The target is the tRNA-splicing endonuclease subunit Sen15 domain-containing protein from Calliphoridae.

Target sequence: MKFLTVIDDFKKLGCNQQAQCAVACRIYLDLILDKKYSSVDKCYDNSLQLLFFKAENIEKKKFIILPSLIVQELDLDIVNKLKRKELNDGSFLLALCDTSSNILYYRLFED

Starting binder sequence: SRLKRRFAANVIRLLKRQVRKLPPSIRREFDRYMKDVDTDDIDDAIKAFKKVAKLFKKQRKTASPRDRRTLRQLQSVIESAIEILRE

Here is the predicted structure of the unmutated complex.
Amino acid sequence: MKFLTVIDDFKKLGCNQQAQCAVACRIYLDLILDKKYSSVDKCYDNSLQLLFFKAENIEKKKFIILPSLIVQELDLDIVNKLKRKELNDGSFLLALCDTSSNILYYRLFED
Amino acid sequence: SRLKRRFAANVIRLLKRQVRKLPPSIRREFDRYMKDVDTDDIDDAIKAFKKVAKLFKKQRKTASPRDRRTLRQLQSVIESAIEILRE
């Protein structure tokens, strides 16, 4: 099953937080299947304990996409820390998922 | 929708935390605009967010370099939130 394969990829990257893996998987599949991004690379930052995506859309625009549950506090300090560590700056996108798997994409830091 | 209402509430909480890093005069004006905002009323939330966006833009002109960076980020946060709420 595609869902379980994606979850296993996150675990191989070092993420053992089951809730984070599930949310990131839901968003990964949405990016590939519904939003039709041309590439979505799965990434894990061990020091921040964050799964995130490096993605390109069909127009070759680059994104850093951070999956999150919408019930969790939005933490701009963590977003800034991740953005600083990724020197090749694209647009930054928060992917906010509720418990019903509805997703809201929140773009931040437009230049 | 319920998702938009929860999103608006989360943005307000984020902004409240961040304005604590700014001079008290800016924080007081922010609190005045956010006073009694009903996040169950998306139009009310959008109106308040627009006023705060103008506040941040105006205060950027005379702010210290550090505060200017914070205000630019918060302006981006709130302008993007308005776009989402309007969808």

None of these binders has been made or tested, so structures and binding effects alike are predictions.

## Step 1

Are N10W, L74V and A81M worth making in the starting binder?

Probably not; binding is predicted to fall sharply. W10 reaches the target's hydrophobic L94 and L96 but gives up asparagine's hydrogen bond to the backbone of target I70. Binder L3 and R6 also lose touch with I70, while V74 and M81 contribute little. The starting design remains the template, the best so far.

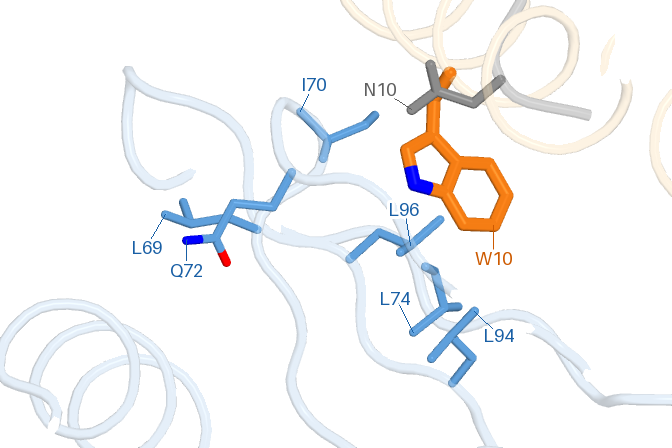
N10W near target I70, L74, L94 and L96, with the old side chain gray, the new one orange and target residues blue. Dashes in these pictures mark polar contacts in a single prediction; only those that persist from model to model count as bonds in the text.

## Step 2

Will V11Y, Q73S and A81M let the binder engage the target more strongly?

No, far less strongly, the prediction says. No reliable binding arrangement emerges. In the template, binder Q73 hydrogen-bonds to target N80 and rests against F109, a reach serine may lack.

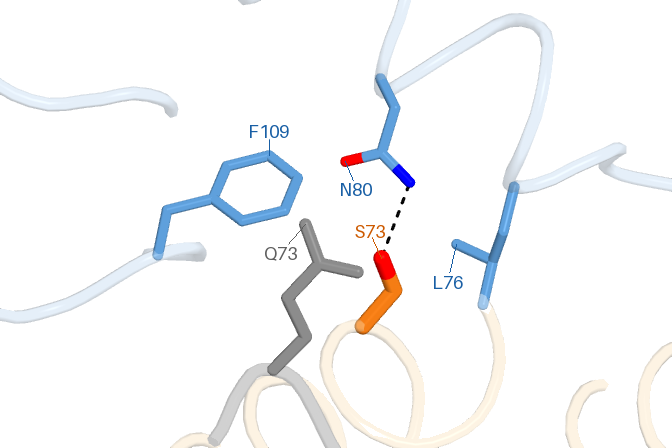
Q73S with target L76, N80 and F109.

## Step 3

What do L14M, Q73H and V77Y do to binding?

They greatly impair it in the model, which cannot place the binder with confidence. Binder V77 normally sits against target L76, where tyrosine might be too bulky, but no mutation can be singled out.

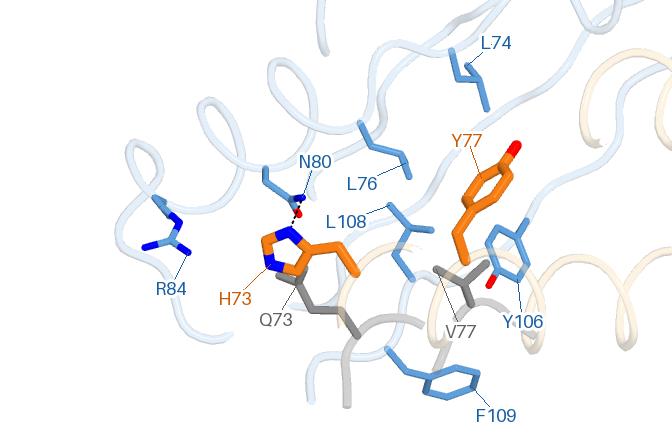
V77Y and Q73H with target L76, N80, Y106 and F109.

## Step 4

Is it worth trying F7Q, K21E and Q73H?

Probably not; a large loss is predicted, with no dependable pose. Binder F7 covers target I70, L96, L104 and Y106, a greasy patch likely ill suited to glutamine. K21E also puts an acid where lysine paired with target D77.

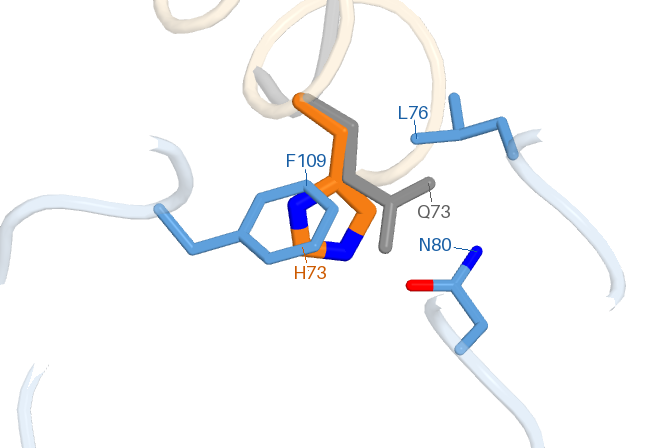
Q73H overlaid on the template's pose, with target L76, N80 and F109.

## Step 5

Will V11S, Q73F and A81V strengthen the binder's hold?

No, a weaker hold is predicted. F73 trades the hydrogen bond to target N80 for wider hydrophobic contact, and S11 and V81 both meet target Y106. However, the binder shifts and its L3 leaves target I70, D98 and L104, which may outweigh those gains.

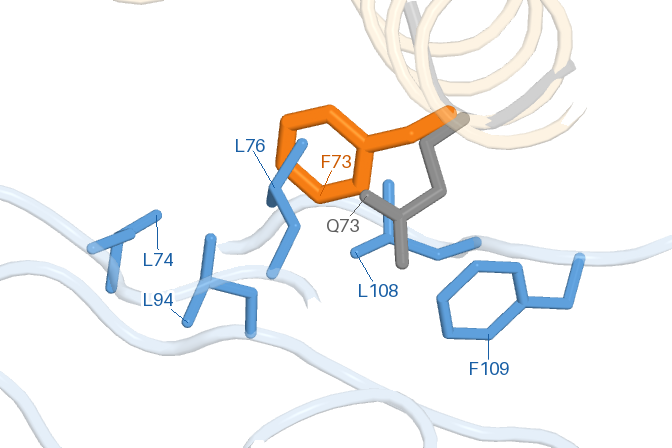
Q73F with target L76, L94, L108 and F109, the old binder overlaid on the new pose.

## Step 6

How does binding respond to F7P, V11A and Q18D?

It is predicted to suffer badly, and the binder finds no convincing position. Proline removes the aromatic ring at position 7 and probably disturbs the binder's first helix as well.

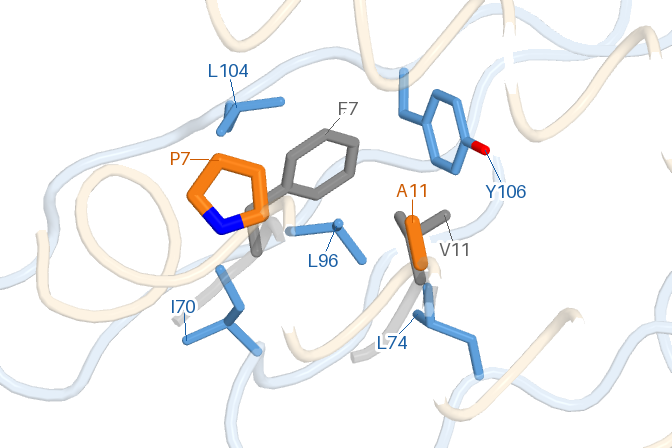
F7P and V11A overlaid on the template's pose, with target I70, L96, L104 and Y106.

## Step 7

Would N10W, S76L and A81L pay off?

Probably not; predicted binding falls. W10 spreads over the target's hydrophobic patch, but binder L3 and R6 again lose target I70, suggesting that the large ring displaces its neighbors. Binder L76 touches target E110 but gives up serine's hydrogen bond to the F109 backbone.

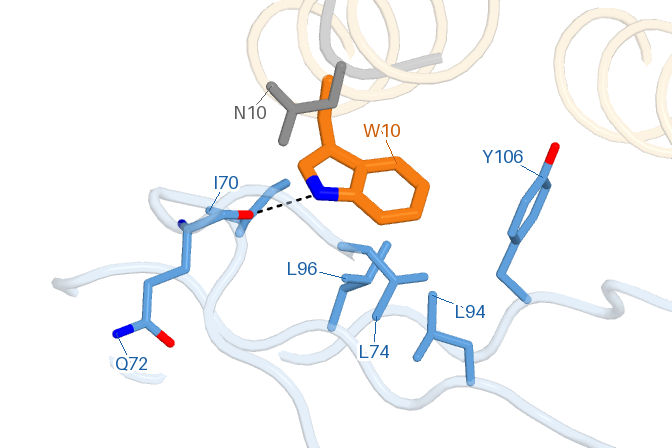
N10W with target I70, Q72, L74, L94, L96 and Y106.

## Step 8

Will the binder engage more strongly with L14K, V77A and I84V?

No, much less strongly, as modelled. K14 brings a charge beside target L74 and L76, probably a poor match. In the binder's fourth helix, the smaller A77 and V84 lose contact with target L76 and Y106, respectively.

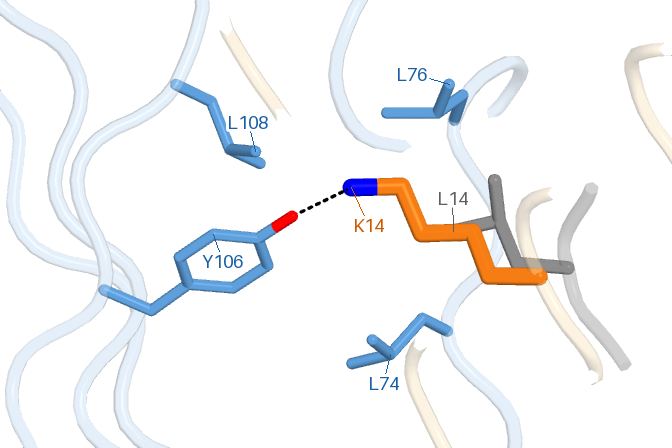
L14K with target L74, L76, Y106 and L108.

## Step 9

What is the effect of L3M, L14M and S80N?

Improved binding is predicted. M3 keeps leucine's contacts and adds target I103, while M14 extends beyond target L74 to L76 and L108. Binder N80 retains serine's contacts with target Y106 and the R107 backbone. Methionine's flexible reach may help, though the credit cannot be divided. All three mutations enter the template.

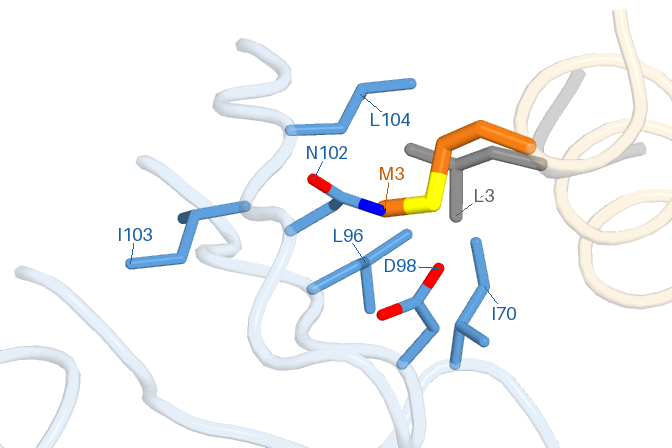
L3M with target I70, D98, N102, I103 and L104.

## Step 10

Are N10H, Q18R and N80Y worth adding?

Probably not; binding is expected to drop steeply, and no trustworthy pose is found. The template's N10 and N80 both hydrogen-bond to the target's backbone, and the replacement rings may not fit the same way.

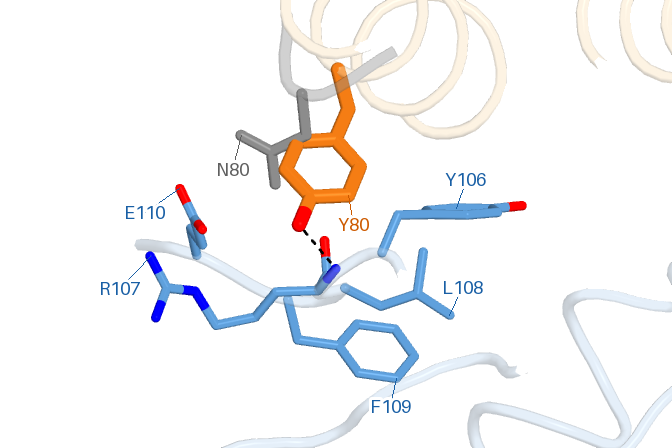
N80Y with target Y106, R107, L108 and F109.

## Step 11

Will R17F, Q18D and S76H tighten the interaction?

No, it is predicted to be much weaker. H76 hydrogen-bonds to target E110, but F17 forfeits arginine's salt bridge to target D75, and D18 sets a negative charge near that same acid. Together, these last two changes plausibly spoil the charge match.

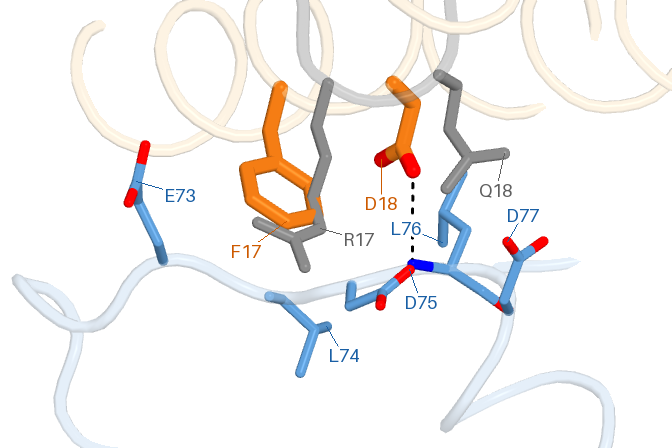
Q18D and R17F with target E73, D75, L76 and D77.

## Step 12

What happens to binding with F7W, M14A and R17L?

It is impaired in the prediction. W7 adds contacts with target L74 and L94, but A14 no longer reaches target L108, and L17 loses the salt bridge to target D75. The larger ring apparently does not compensate.

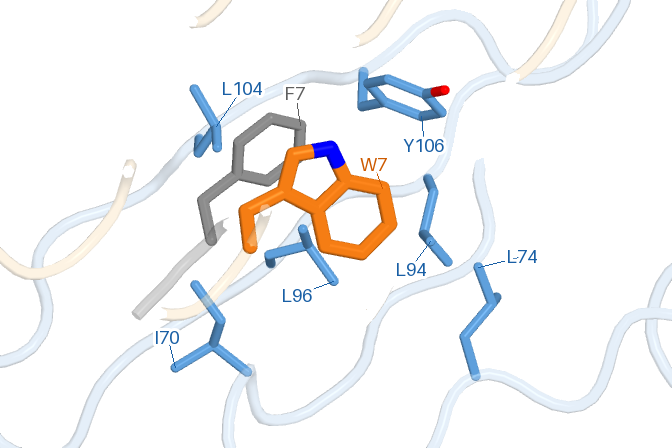
F7W with target L74, L94, L96, L104 and Y106.

## Step 13

Is there anything to gain from R6K, R17K and Q18E?

Not for binding; essentially no change is expected. K6 loses the salt bridge to target D98, while K17 preserves the one to D75. E18 still lies against target L76, despite the nearby acids D75 and D77, perhaps tolerated because position 17 stays positive. The template is unchanged.

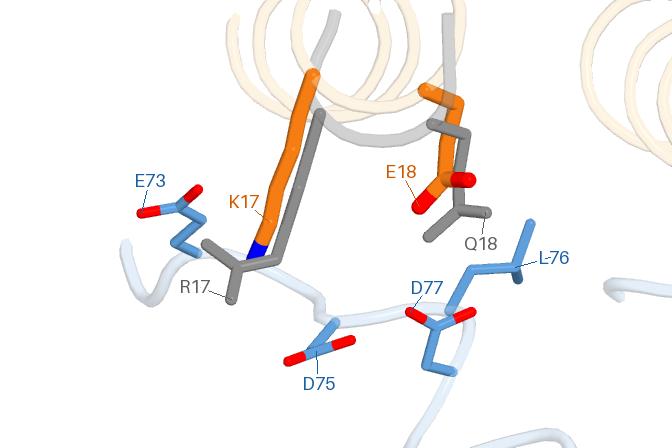
Q18E and R17K with target E73, D75, L76 and D77.

## Step 14

Will M14V, Q73L and N80M make the binder grip more strongly?

No, less strongly, according to the model. V14 loses target L108, while L73 and M80 give up hydrogen bonds to target N80 and R107. M80 finds new hydrophobic partners, but the binder slides, and its M3 leaves target N102, I103 and L104.

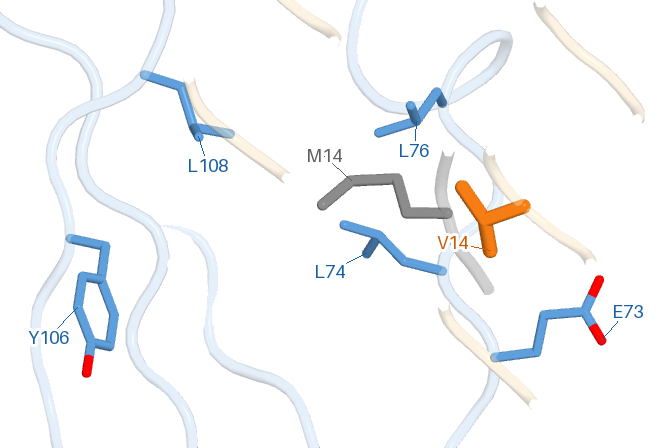
M14V with target E73, L74, L76 and L108.

## Step 15

How do M3Q, R17Q and Q18R affect binding?

Severely impaired binding is predicted, without a credible pose. Q3 makes polar a side chain that lay against target I70, I103 and L104. Q17 removes the charge that paired with target D75, and R18 may be unable to stand in.

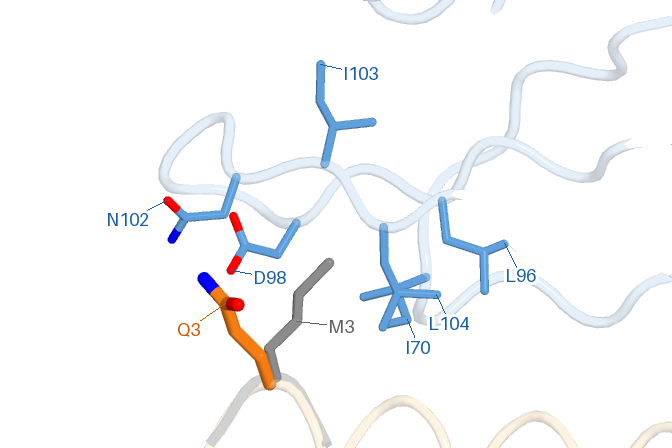
M3Q overlaid on the template's pose, with target I70, D98, N102, I103 and L104.

## Step 16

Are N10F, Q18E and S76Q worth making?

Probably, yes. A gain in binding is predicted. F10 exchanges hydrogen bonds to the target's backbone for packing against I70, L74, L94 and L96. Unlike tryptophan earlier, it leaves binder positions 3 and 6 touching target I70, so it may fit better. E18 adds a hydrogen bond to the backbone of target L76, and Q76 rests against target E110, losing serine's hydrogen bond. The three mutations join the template, their separate shares unknown.

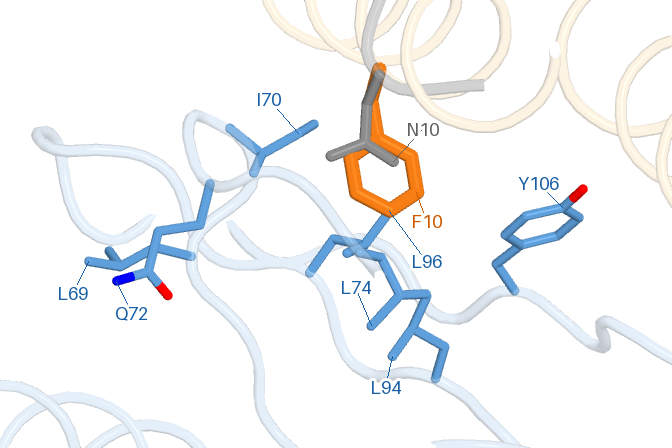
N10F with target I70, Q72, L74, L94 and L96.

## Step 17

Will R6K, M14E and N80F give stronger engagement?

No, far weaker engagement is predicted, in a different pose. E14 leaves target L76 and L108 and ends up near the like-charged D98. K6 loses its salt bridge to that acid, and F80 abandons the target's R107 backbone for a patch around L74.

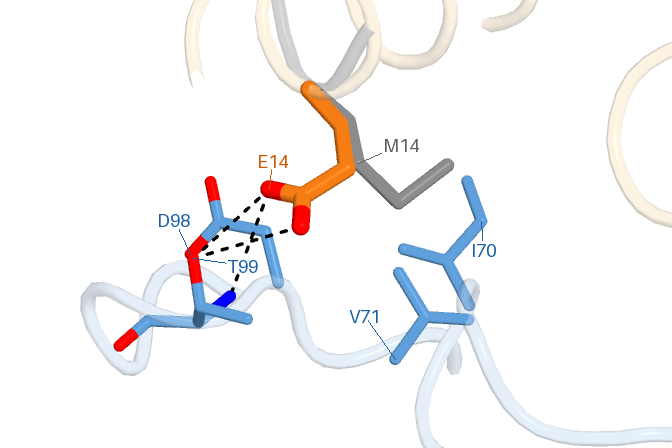
M14E with target I70, V71, D98 and T99, the old binder overlaid on the new pose.

## Step 18

What becomes of binding with F7V, M14K and N80V?

It is greatly impaired in the model, leaving the binder's position uncertain. V7 probably covers less of target L96, L104 and Y106, K14 replaces a hydrophobic contact with a charge, and valine's side chain at 80 cannot hydrogen-bond.

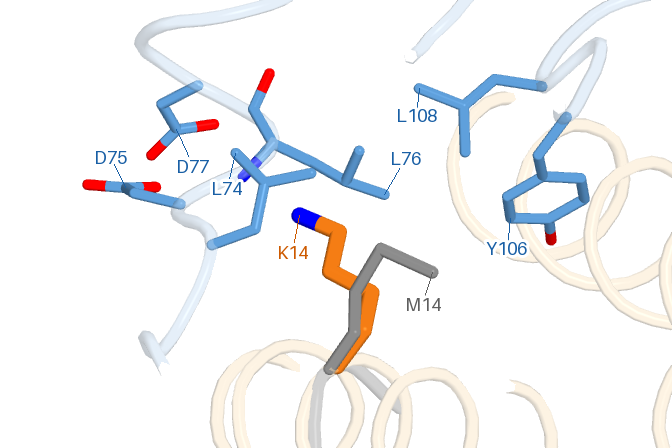
M14K overlaid on the template's pose, with target L74, L76, Y106 and L108.

## What does this target want from a binder?

The best design comes from step 16 and carries L3M, N10F, L14M, Q18E, S76Q and S80N. It is predicted to bind far better than the starting design, with a confidently modelled interface.

Final binder sequence: SRMKRRFAAFVIRMLKREVRKLPPSIRREFDRYMKDVDTDDIDDAIKAFKKVAKLFKKQRKTASPRDRRTLRQLQQVIENAIEILRE

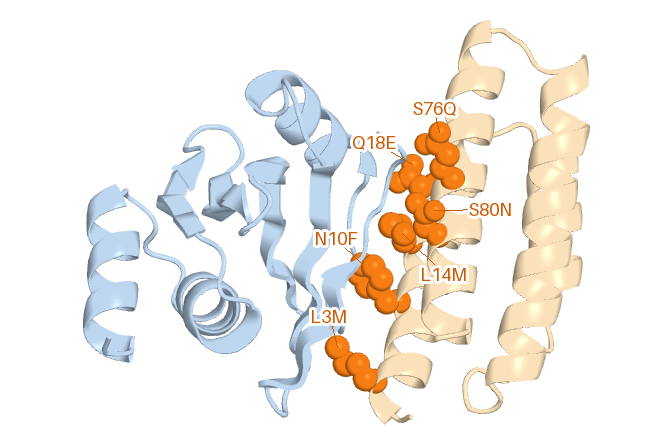
The final complex, with the target pale blue, the binder pale orange and side chains that differ from the start as orange spheres.

The predictions favor a hydrophobic face on the binder's first helix: methionine at 3 and 14 and phenylalanine at 7 and 10, covering the target's I70, L74, L76, L94, L96, L104, Y106 and L108. Positive side chains at binder positions 6, 17 and 21 meet the target's acidic D98, E73, D75 and D77, and glutamate at 18 is tolerated beside them.

On the fourth helix, they favor polar Q73 and N80, which hydrogen-bond to target N80 and the R107 backbone, with V77 and I84 supplying hydrophobic contact.

They disfavor replacing binder F7, putting tryptophan at 10 or a charge at 14, removing the charge at 17, and making 73 or 80 hydrophobic. New contacts that come with a shifted pose bring no predicted gain here. Since mutations always come in groups, each of these preferences is an inference.